User: What surface does this nanobody cover on UbiE, the ubiquinone/menaquinone biosynthesis C-methyltransferase?

Target: MIKQRIVETNEGIQDGLTVVVFDRFAKGMRDKGWNNVDWFIDTGIKRGNILEIGPGPGYVGLEWLKRCPQATLTGCEISGEMIKLAEKNACDYGFESRARYLEGNCMHMPVPDASFDAVISNGSLHEWEDPGKVFHEINRVLKPGGQFCVADMRRDVNPVVKWMIYASTQPREIRPGFISSLNAAYTVKEISDVLSKSPLENVTVNKAFFGLLISGHKRLEA

Starting nanobody: EVQLLESGGGEVQPGGSLRLSCAASGFISDFSPLSWYRQAPGKQREWVSEILGEVYTEYAESVKGRFTISRDNAKNTLYLQMSSLRAEDTAVYYCAKSKGRLSYDGPSHWGQGTLVTVKP

Predicted starting complex, target first:
């Protein structure tokens, strides 16, 4: 039986020390290419002005920009400390003119209606208090026909797999936070139920090992 | 570089059975999940089933109880045994490999696909 979701506390990632530890982890994931950029591109998100929800240190969006030279990116991030880091990293990539970051809540993003060609998010869904509201916001900010891709870990994993992932996670300091994130993650069924009530179209909710991969688009007609 | 090649597709009547094979060239770790996806005409590619090692399997709700994924490490081959086939199972079926044992990314390697047609 799959256990109930345990919502993450507000501790940790928003202070300067925790930001440094998380940045090291995120760099490791980037260096291995474990960022879903190939999937975003394969789905069709490979140009235009895109919104990234929850960029954290920014590596996912910046790696996407590296692959998509005519594109621009706006990140919506709730943590001011993460925004500082994402801005620094964008500068290090040489992408100051193509990446910008706004402080905002993903349930009420500070951007206009129908202003983005696509929306991406990787590793943030488990933090969304009300994913239904966020998917409504995704629909709001997308241009008609615009695509979205949202990925995160899932809670409906085999317990042996969960232990293997925990034991293999580096650096060791991130392990308690990683387990907290797994316990806060949604299941395929939970997200499918949320999306069945959303205005988004052609929605697919796929598994990828311990991942939850969501894609779809906004209706073409206004 | 790992290359994946599917075979075993074809036409079948409703209620029939097919076995798909996916021959891999190159090394595939026991900790690299292998999976089947399918794409029906006009639809997005959707996940069908996944195996880790030879024991840990998962299935999409729409195929649970009808499809069985398996792996033969000696032959470096992934299988999908499909039974009780329905018209909605008509699709191109793809074999896929994950990026790594700790990744939740979509697959890094795809086969060319094999067509399964369930006649109405």
């Amino acid at each position: 039986m799959i256990k109930q979701r345990i919502v993450e506390t507000n501790e940790g990632i928003q202070d300067g020390l925790t930001v440094v530890v998380f940045d090291r982890f995120a760099k490791g994931m980037r260096d291995k290419g474990w960022n879903n950029v190939d999937w975003f591109i394969d789905t069709g998100i490979k140009r235009g002005n895109i919104l990234e929800i929850g960029p954290g240190p920014g590596y996912v969006g910046l790696e996407w920009l590296k692959r998509c030279p005519q594109a621009t990116l706006t990140g919506c991030e709730i943590s001011g400390e993460m925004i500082k880091l994402a801005e620094k990293n964008a500068c290090d990539y040489g992408f100051e003119s193509r990446a910008r970051y706004l402080e905002g809540n993903c349930m009420h993003m500070p951007v206009p209606d129908a202003s983005f060609d696509a929306v991406i998010s990787n590793g943030s869904l488990h933090e969304w208090e009300d994913p239904g509201k966020v998917f409504h916001e995704i629909n709001r900010v997308l241009k008609p026909g615009g695509q979205f891709c949202v990925a995160d870990m899932r809670r409906d994993v085999n317990p042996v797999v969960k232990w293997m992932i925990y034991a293999s996670t580096q650096p060791r300091e991130i392990r308690p936070g990683f387990i907290s994130s797994l316990n806060a993650a949604y299941t395929v069924k939970e997200i499918s139920d949320v999306l069945s009530k959303s205005p988004l179209e052609n929605v697919t909710v796929n598994k990828a090992f311990f991942g939850l991969l969501i894609s779809g688009h906004k209706r073409l007609e206004a | 570089e790992v290359q994946l090649l599917e075979s075993g597709g074809g036409e079948v009547q409703p209620g029939g059975s097919l076995r798909l094979s996916c021959a891999a060239s190159g090394f595939i770790s026991d900790f690299s999940p292998l999976s089947w996806y399918r794409q029906a005409p006009g639809k997005q590619r959707e996940w069908v089933s996944e195996i880790l090692g030879e024991v840990y399997t998962e299935y999409a709700e729409s195929v649970k109880g009808r499809f069985t994924i398996s792996r033969d490490n000696a032959k470096n081959t992934l299988y999908l045994q499909m039974s009780s086939l329905r018209a909605e199972d008509t699709a191109v079926y793809y074999c896929a490999k994950s990026k790594g044992r700790l990744s939740y990314d979509g697959p890094s390697h795809w086969g060319q696909g094999t067509l399964v047609t369930v006649k109405p």

Expert: It covers the target's G33–D38 and N206–G211 stretches, plus a patch around A151–R154. CDR3 reaches all three, while CDR1, CDR2 and the framework gather along N206–F209. Nothing here is measured: both structures and effects come from computational prediction. Numbering is sequential along each chain. Each variant is compared with the reference, the best design so far.

User: What does S103I do in CDR3?

Expert: It is expected to reduce affinity greatly. Binder S103 rests against target W34, and with isoleucine the nanobody cannot be placed reliably. A bulkier, branched side chain may not fit there.

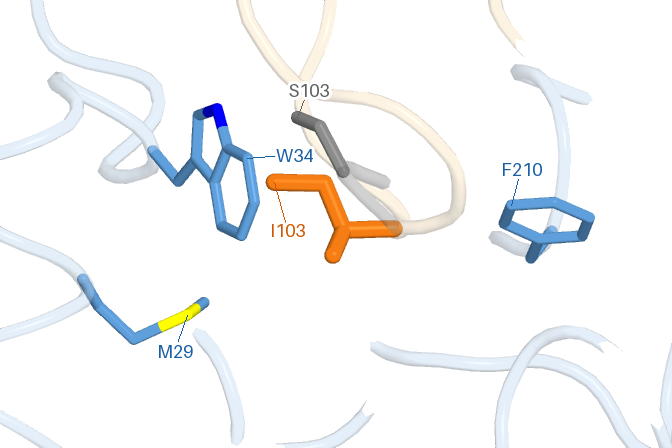
S103I near target M29, W34 and F210, with the old side chain gray, the new one orange and target residues blue. Each close-up shows one of several predicted models, with close polar atoms joined by dashes; a bond that most other predictions lack is treated as absent in the text.

User: And E58W in CDR2?

Expert: Predicted binding is sharply reduced. Binder E58 forms salt bridges with target R154 and K207. Tryptophan cannot pair with those positive charges, which probably explains why no dependable complex emerges.

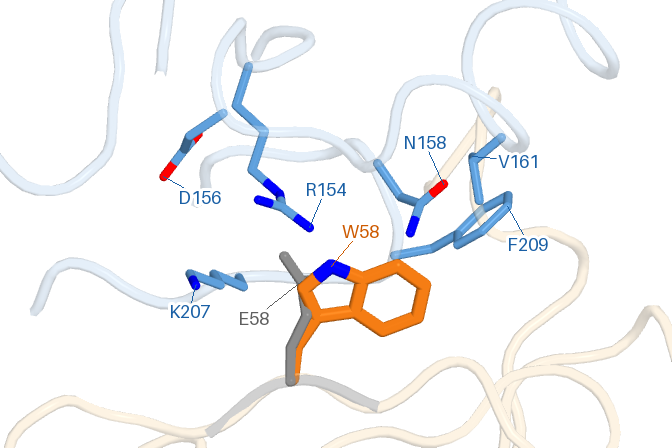
E58W overlaid on the reference pose, near target R154 and K207.

User: What about D105G in CDR3?

Expert: This variant is predicted to bind more weakly. The aspartate lies along target W34–N36 and hydrogen-bonds to the backbone of N35 and N36. Glycine has no side chain to offer that loop, and the binding mode becomes uncertain.

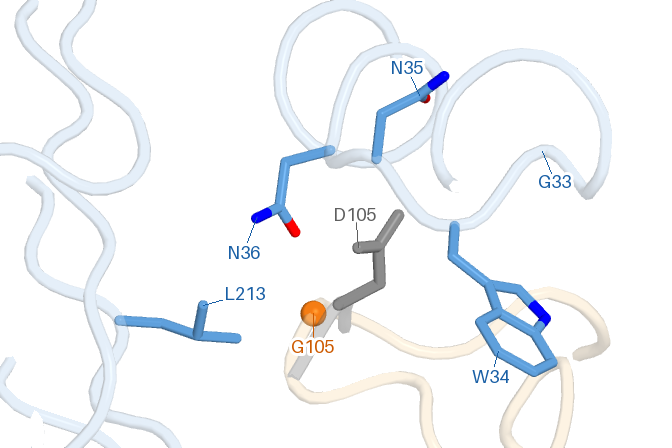
D105G beside target W34, N35 and N36.

User: How do Y59L in CDR2 and G106S in CDR3 fare together?

Expert: They are predicted to be very damaging. Binder Y59 only grazes target K207, while the G106 backbone hydrogen-bonds to target N36. Serine might crowd that close approach, but the variant's placement is unreliable and either mutation could be responsible.

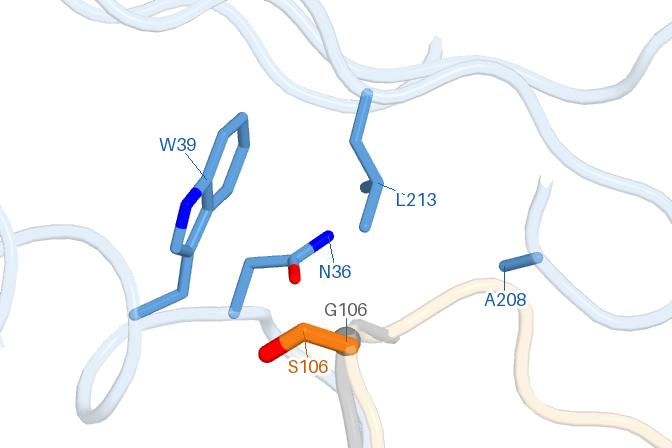
G106S near target N36, W39 and L213.

User: And Y104M with G106E, both in CDR3?

Expert: Predicted binding is greatly reduced. Binder Y104 nestles among target A151, D152, M153, F210 and G211 and hydrogen-bonds to the G123 backbone. Changing it together with the glycine beside target N36 leaves no trustworthy arrangement, and the two effects cannot be separated.

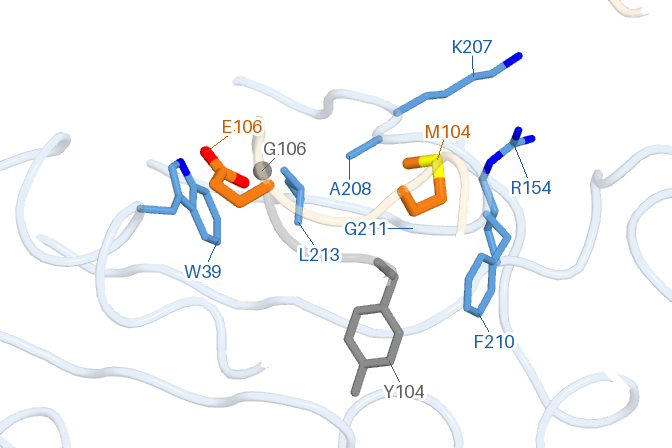
Y104M and G106E overlaid on the reference pose, near target W39, F210 and G211.

User: What does Y104I do alone?

Expert: It is predicted to be tolerated, with binding about unchanged. Isoleucine loses the target G123 hydrogen bond and A151 contact but still meets D152, M153, F210 and G211, while binder Y56 gains contact with target F209. Hydrophobic filling may matter more here than the hydroxyl. The reference keeps Y104.

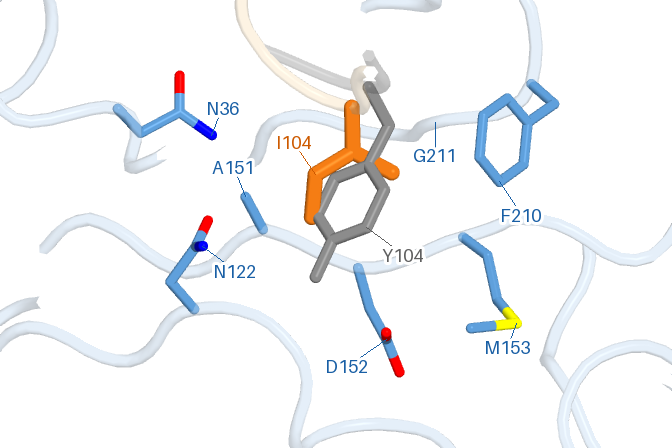
Y104I among target D152, M153, F210 and G211.

User: How about K99Y in CDR3?

Expert: The variant is predicted to bind far more weakly. Lysine forms a salt bridge with target D38, hydrogen-bonds to the G33 backbone and leans on W34. Tyrosine yields no convincing complex, plausibly because it lacks that flexible reach and positive tip.

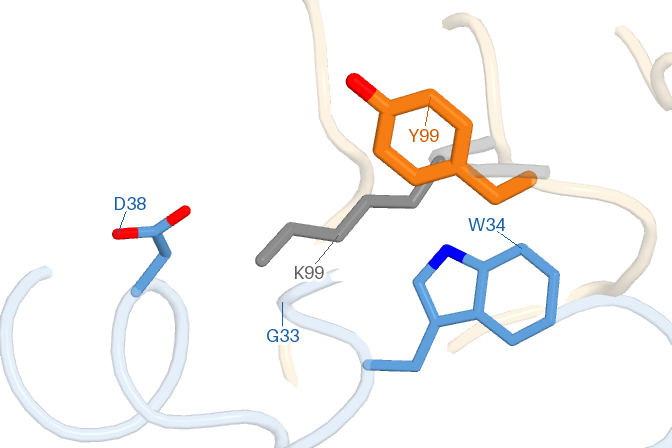
K99Y overlaid on the reference pose, near target G33, W34 and D38.

User: What follows from P33L in CDR1 plus G106R?

Expert: The pair is expected to reduce affinity severely. Binder P33 sits against target F209, and G106 bonds to target N36. Arginine may be too large there, but without a reliable structure or separate variants, the cause stays open.

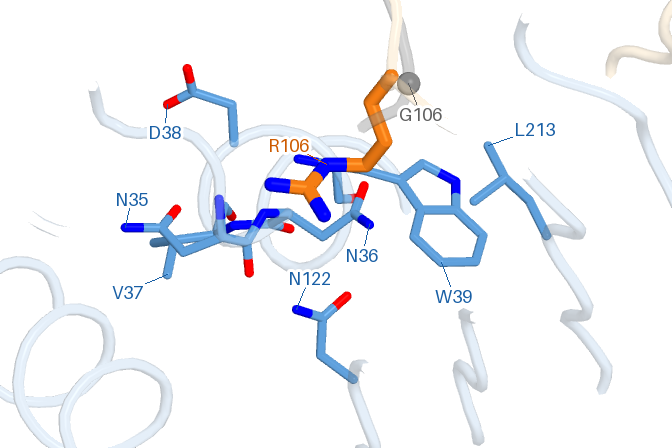
G106R overlaid on the reference pose, near target N36, D38 and W39.

User: And P33N with L102I in CDR3?

Expert: This combination is predicted to be highly damaging. It alters the proline against target F209 and the leucine against target W34, I165 and S168. The new contacts are uncertain, though added polarity or shifted branching could each disturb nonpolar packing.

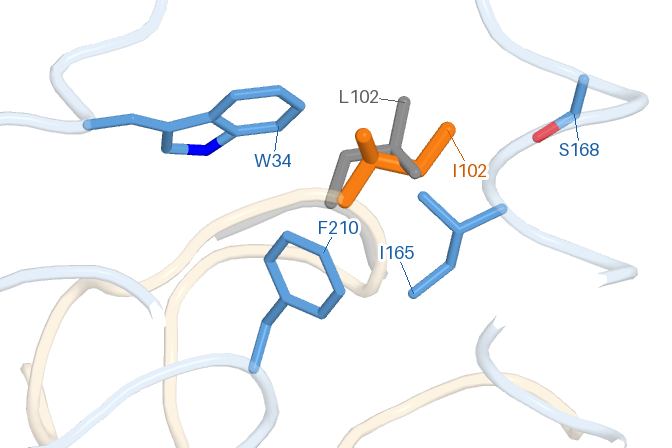
L102I near target W34, I165 and S168.

User: What about Y56W and Y59V in CDR2?

Expert: Predicted binding is much reduced. Binder Y56 touches target N158 and Y59 brushes target K207, whereas the variant has no well-defined placement. Those modest contacts do not explain so large a loss.

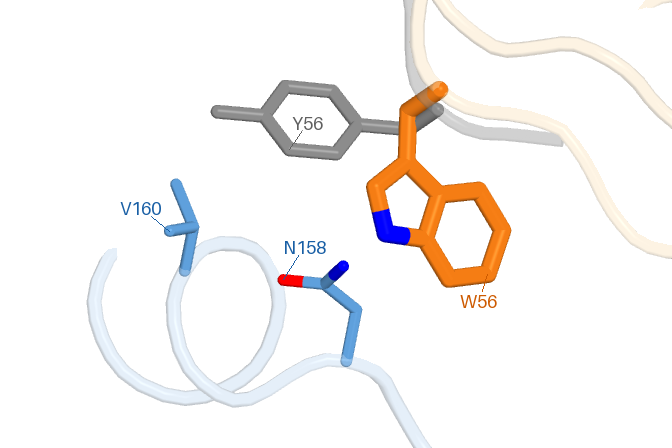
Y56W overlaid on the reference pose, near target N158 and V160.

User: How does Y104R compare?

Expert: It is expected to reduce affinity drastically. The tyrosine's niche by target M153 and F210 accepts isoleucine, but arginine gives no credible complex. Burying a charge there is probably costly. The starting design remains the reference.

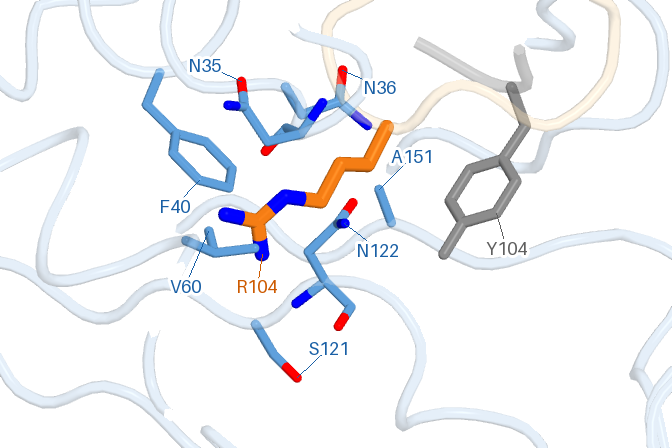
Y104R overlaid on the reference pose, near target N36, N122 and A151.

User: What does R101M do in CDR3?

Expert: It is expected to enhance affinity. Arginine hardly reaches target F209, whereas methionine settles against both F209 and M164. A flexible, uncharged side chain seems to suit this greasy patch. The variant becomes the reference.

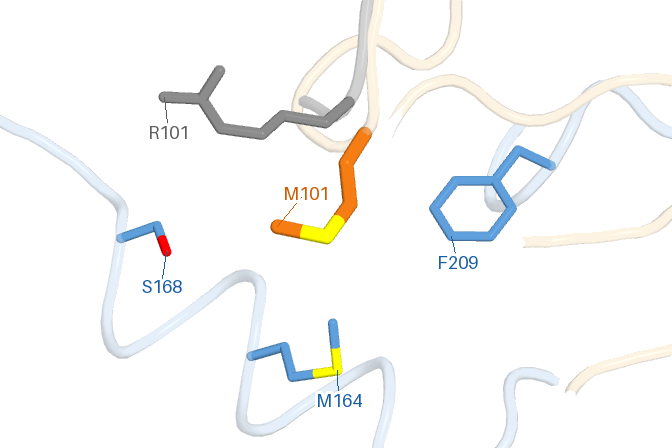
R101M near target M164, S168 and F209.

User: And S108A in CDR3?

Expert: Predicted binding is improved. Serine has no lasting target contact, while alanine lies against target D38 and D42, and binder Y104 regains contact with target A151. The methyl group may help the loop sit closer. S108A joins R101M in the reference.

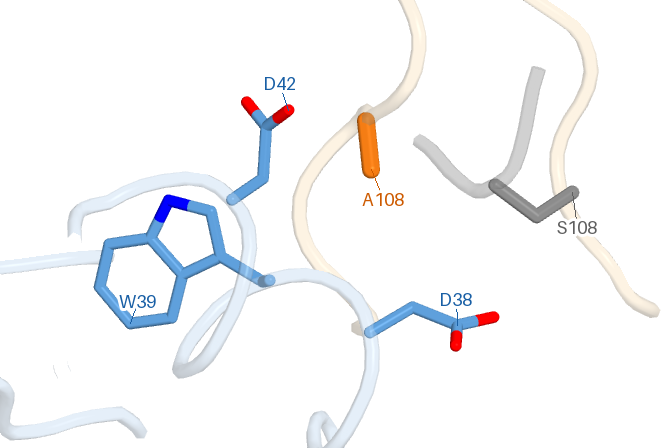
S108A near target D38, W39 and D42, with the previous binder overlaid on the new pose.

User: How does D105S fare on that background?

Expert: It is predicted to be severely damaging. Aspartate's hydrogen bonds to the target N35 and N36 backbone give way to an uncertain binding mode. Since glycine also falls short, the loop probably favors a carboxylate as acceptor. The contacts do not explain serine's larger penalty.

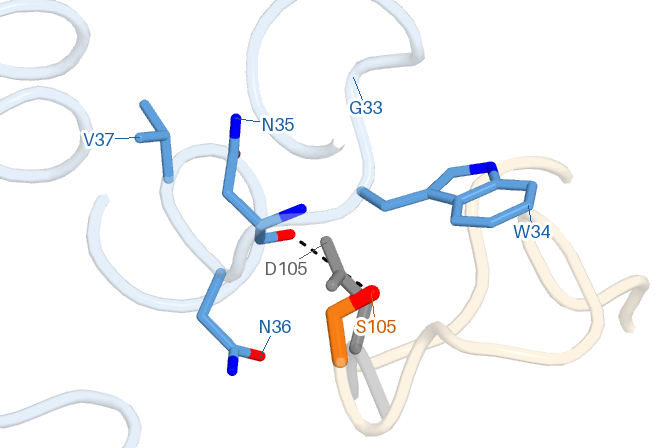
D105S beside target W34, N35 and N36.

User: What if S103V accompanies D105G?

Expert: That variant is predicted to bind much more weakly. Both original residues touch target W34, the aspartate also holds the adjoining backbone, and their replacements cannot be positioned with confidence. D105G is already unfavorable alone, so valine's share is unclear.

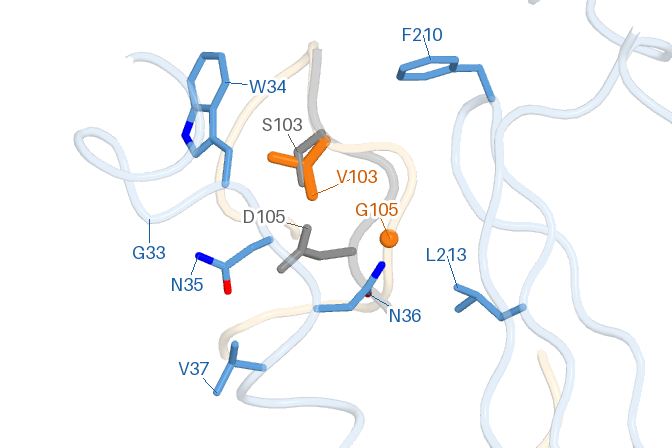
S103V and D105G near target W34, N35, N36 and F210.

User: And Y104Q?

Expert: Predicted binding is strongly reduced. Of tyrosine's target contacts, glutamine keeps only M153 and F210. Elsewhere, binder L52, Y56 and M101 lose touch with target M164, V161 and F209, respectively. A polar amide apparently fills this niche poorly, loosening the neighboring interface.

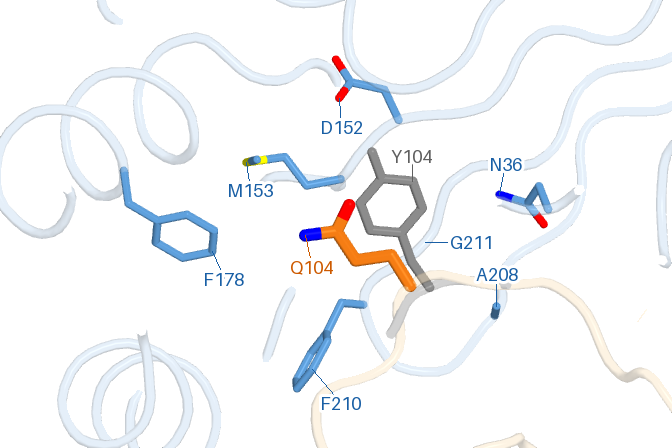
Y104Q near target D152, M153, F210 and G211.

User: What about S98L with G100S in CDR3?

Expert: Together they are predicted to be advantageous. Binder S98 has no persistent partner, but leucine reaches target A208, and S100 rests on target W34, which glycine only skims. Binder W47 and Y56 gain contacts with target N206 and F209, respectively, and the Y104 backbone bonds to target N36, although binder L52 leaves target M164. Fuller packing may explain the gain, but neither mutation can be credited alone. Both enter the reference.

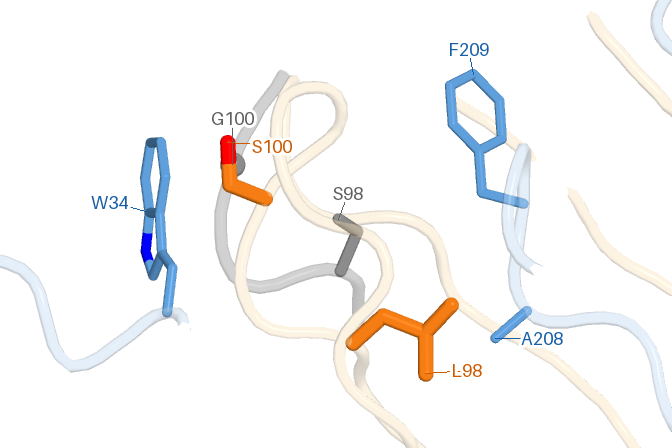
S98L and G100S near target W34, A208 and F209.

User: Which design is best overall?

Expert: The one carrying S98L, G100S, R101M and S108A. It is predicted to bind far more tightly than the start, with a confidently modelled interface, although A108 no longer shows a steady target contact.

Its sequence: EVQLLESGGGEVQPGGSLRLSCAASGFISDFSPLSWYRQAPGKQREWVSEILGEVYTEYAESVKGRFTISRDNAKNTLYLQMSSLRAEDTAVYYCAKLKSMLSYDGPAHWGQGTLVTVKP

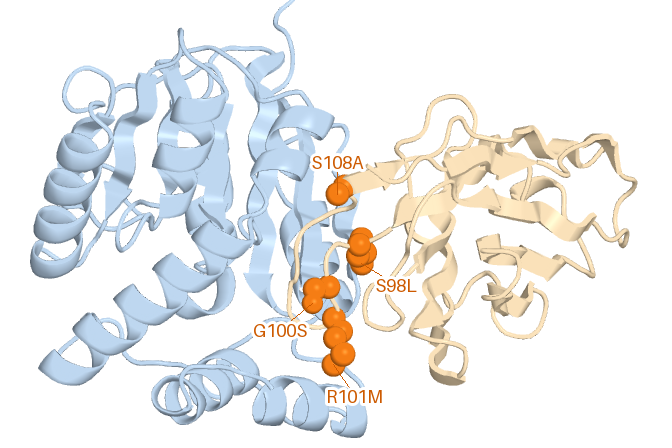
The final complex, with the target pale blue, the binder pale orange and side chains that differ from the start as orange spheres.

User: What does this target want from a binder?

Expert: The predictions favor charged anchors around a hydrophobic center. The binder's anchors are E58 for target R154 and K207, K99 for target D38, and D105 for the target N35–N36 backbone. Binder position 104 suits tyrosine or isoleucine, and 101 suits methionine against target M164 and F209. Alanine at 108 and the L98/S100 pair are also favored.

They disfavor removing those anchors, putting arginine or glutamine at 104, and placing a bulky, branched residue at 103. Keeping binder P33, Y56, Y59, L102 and G106 looks prudent, though that evidence comes only from paired mutations.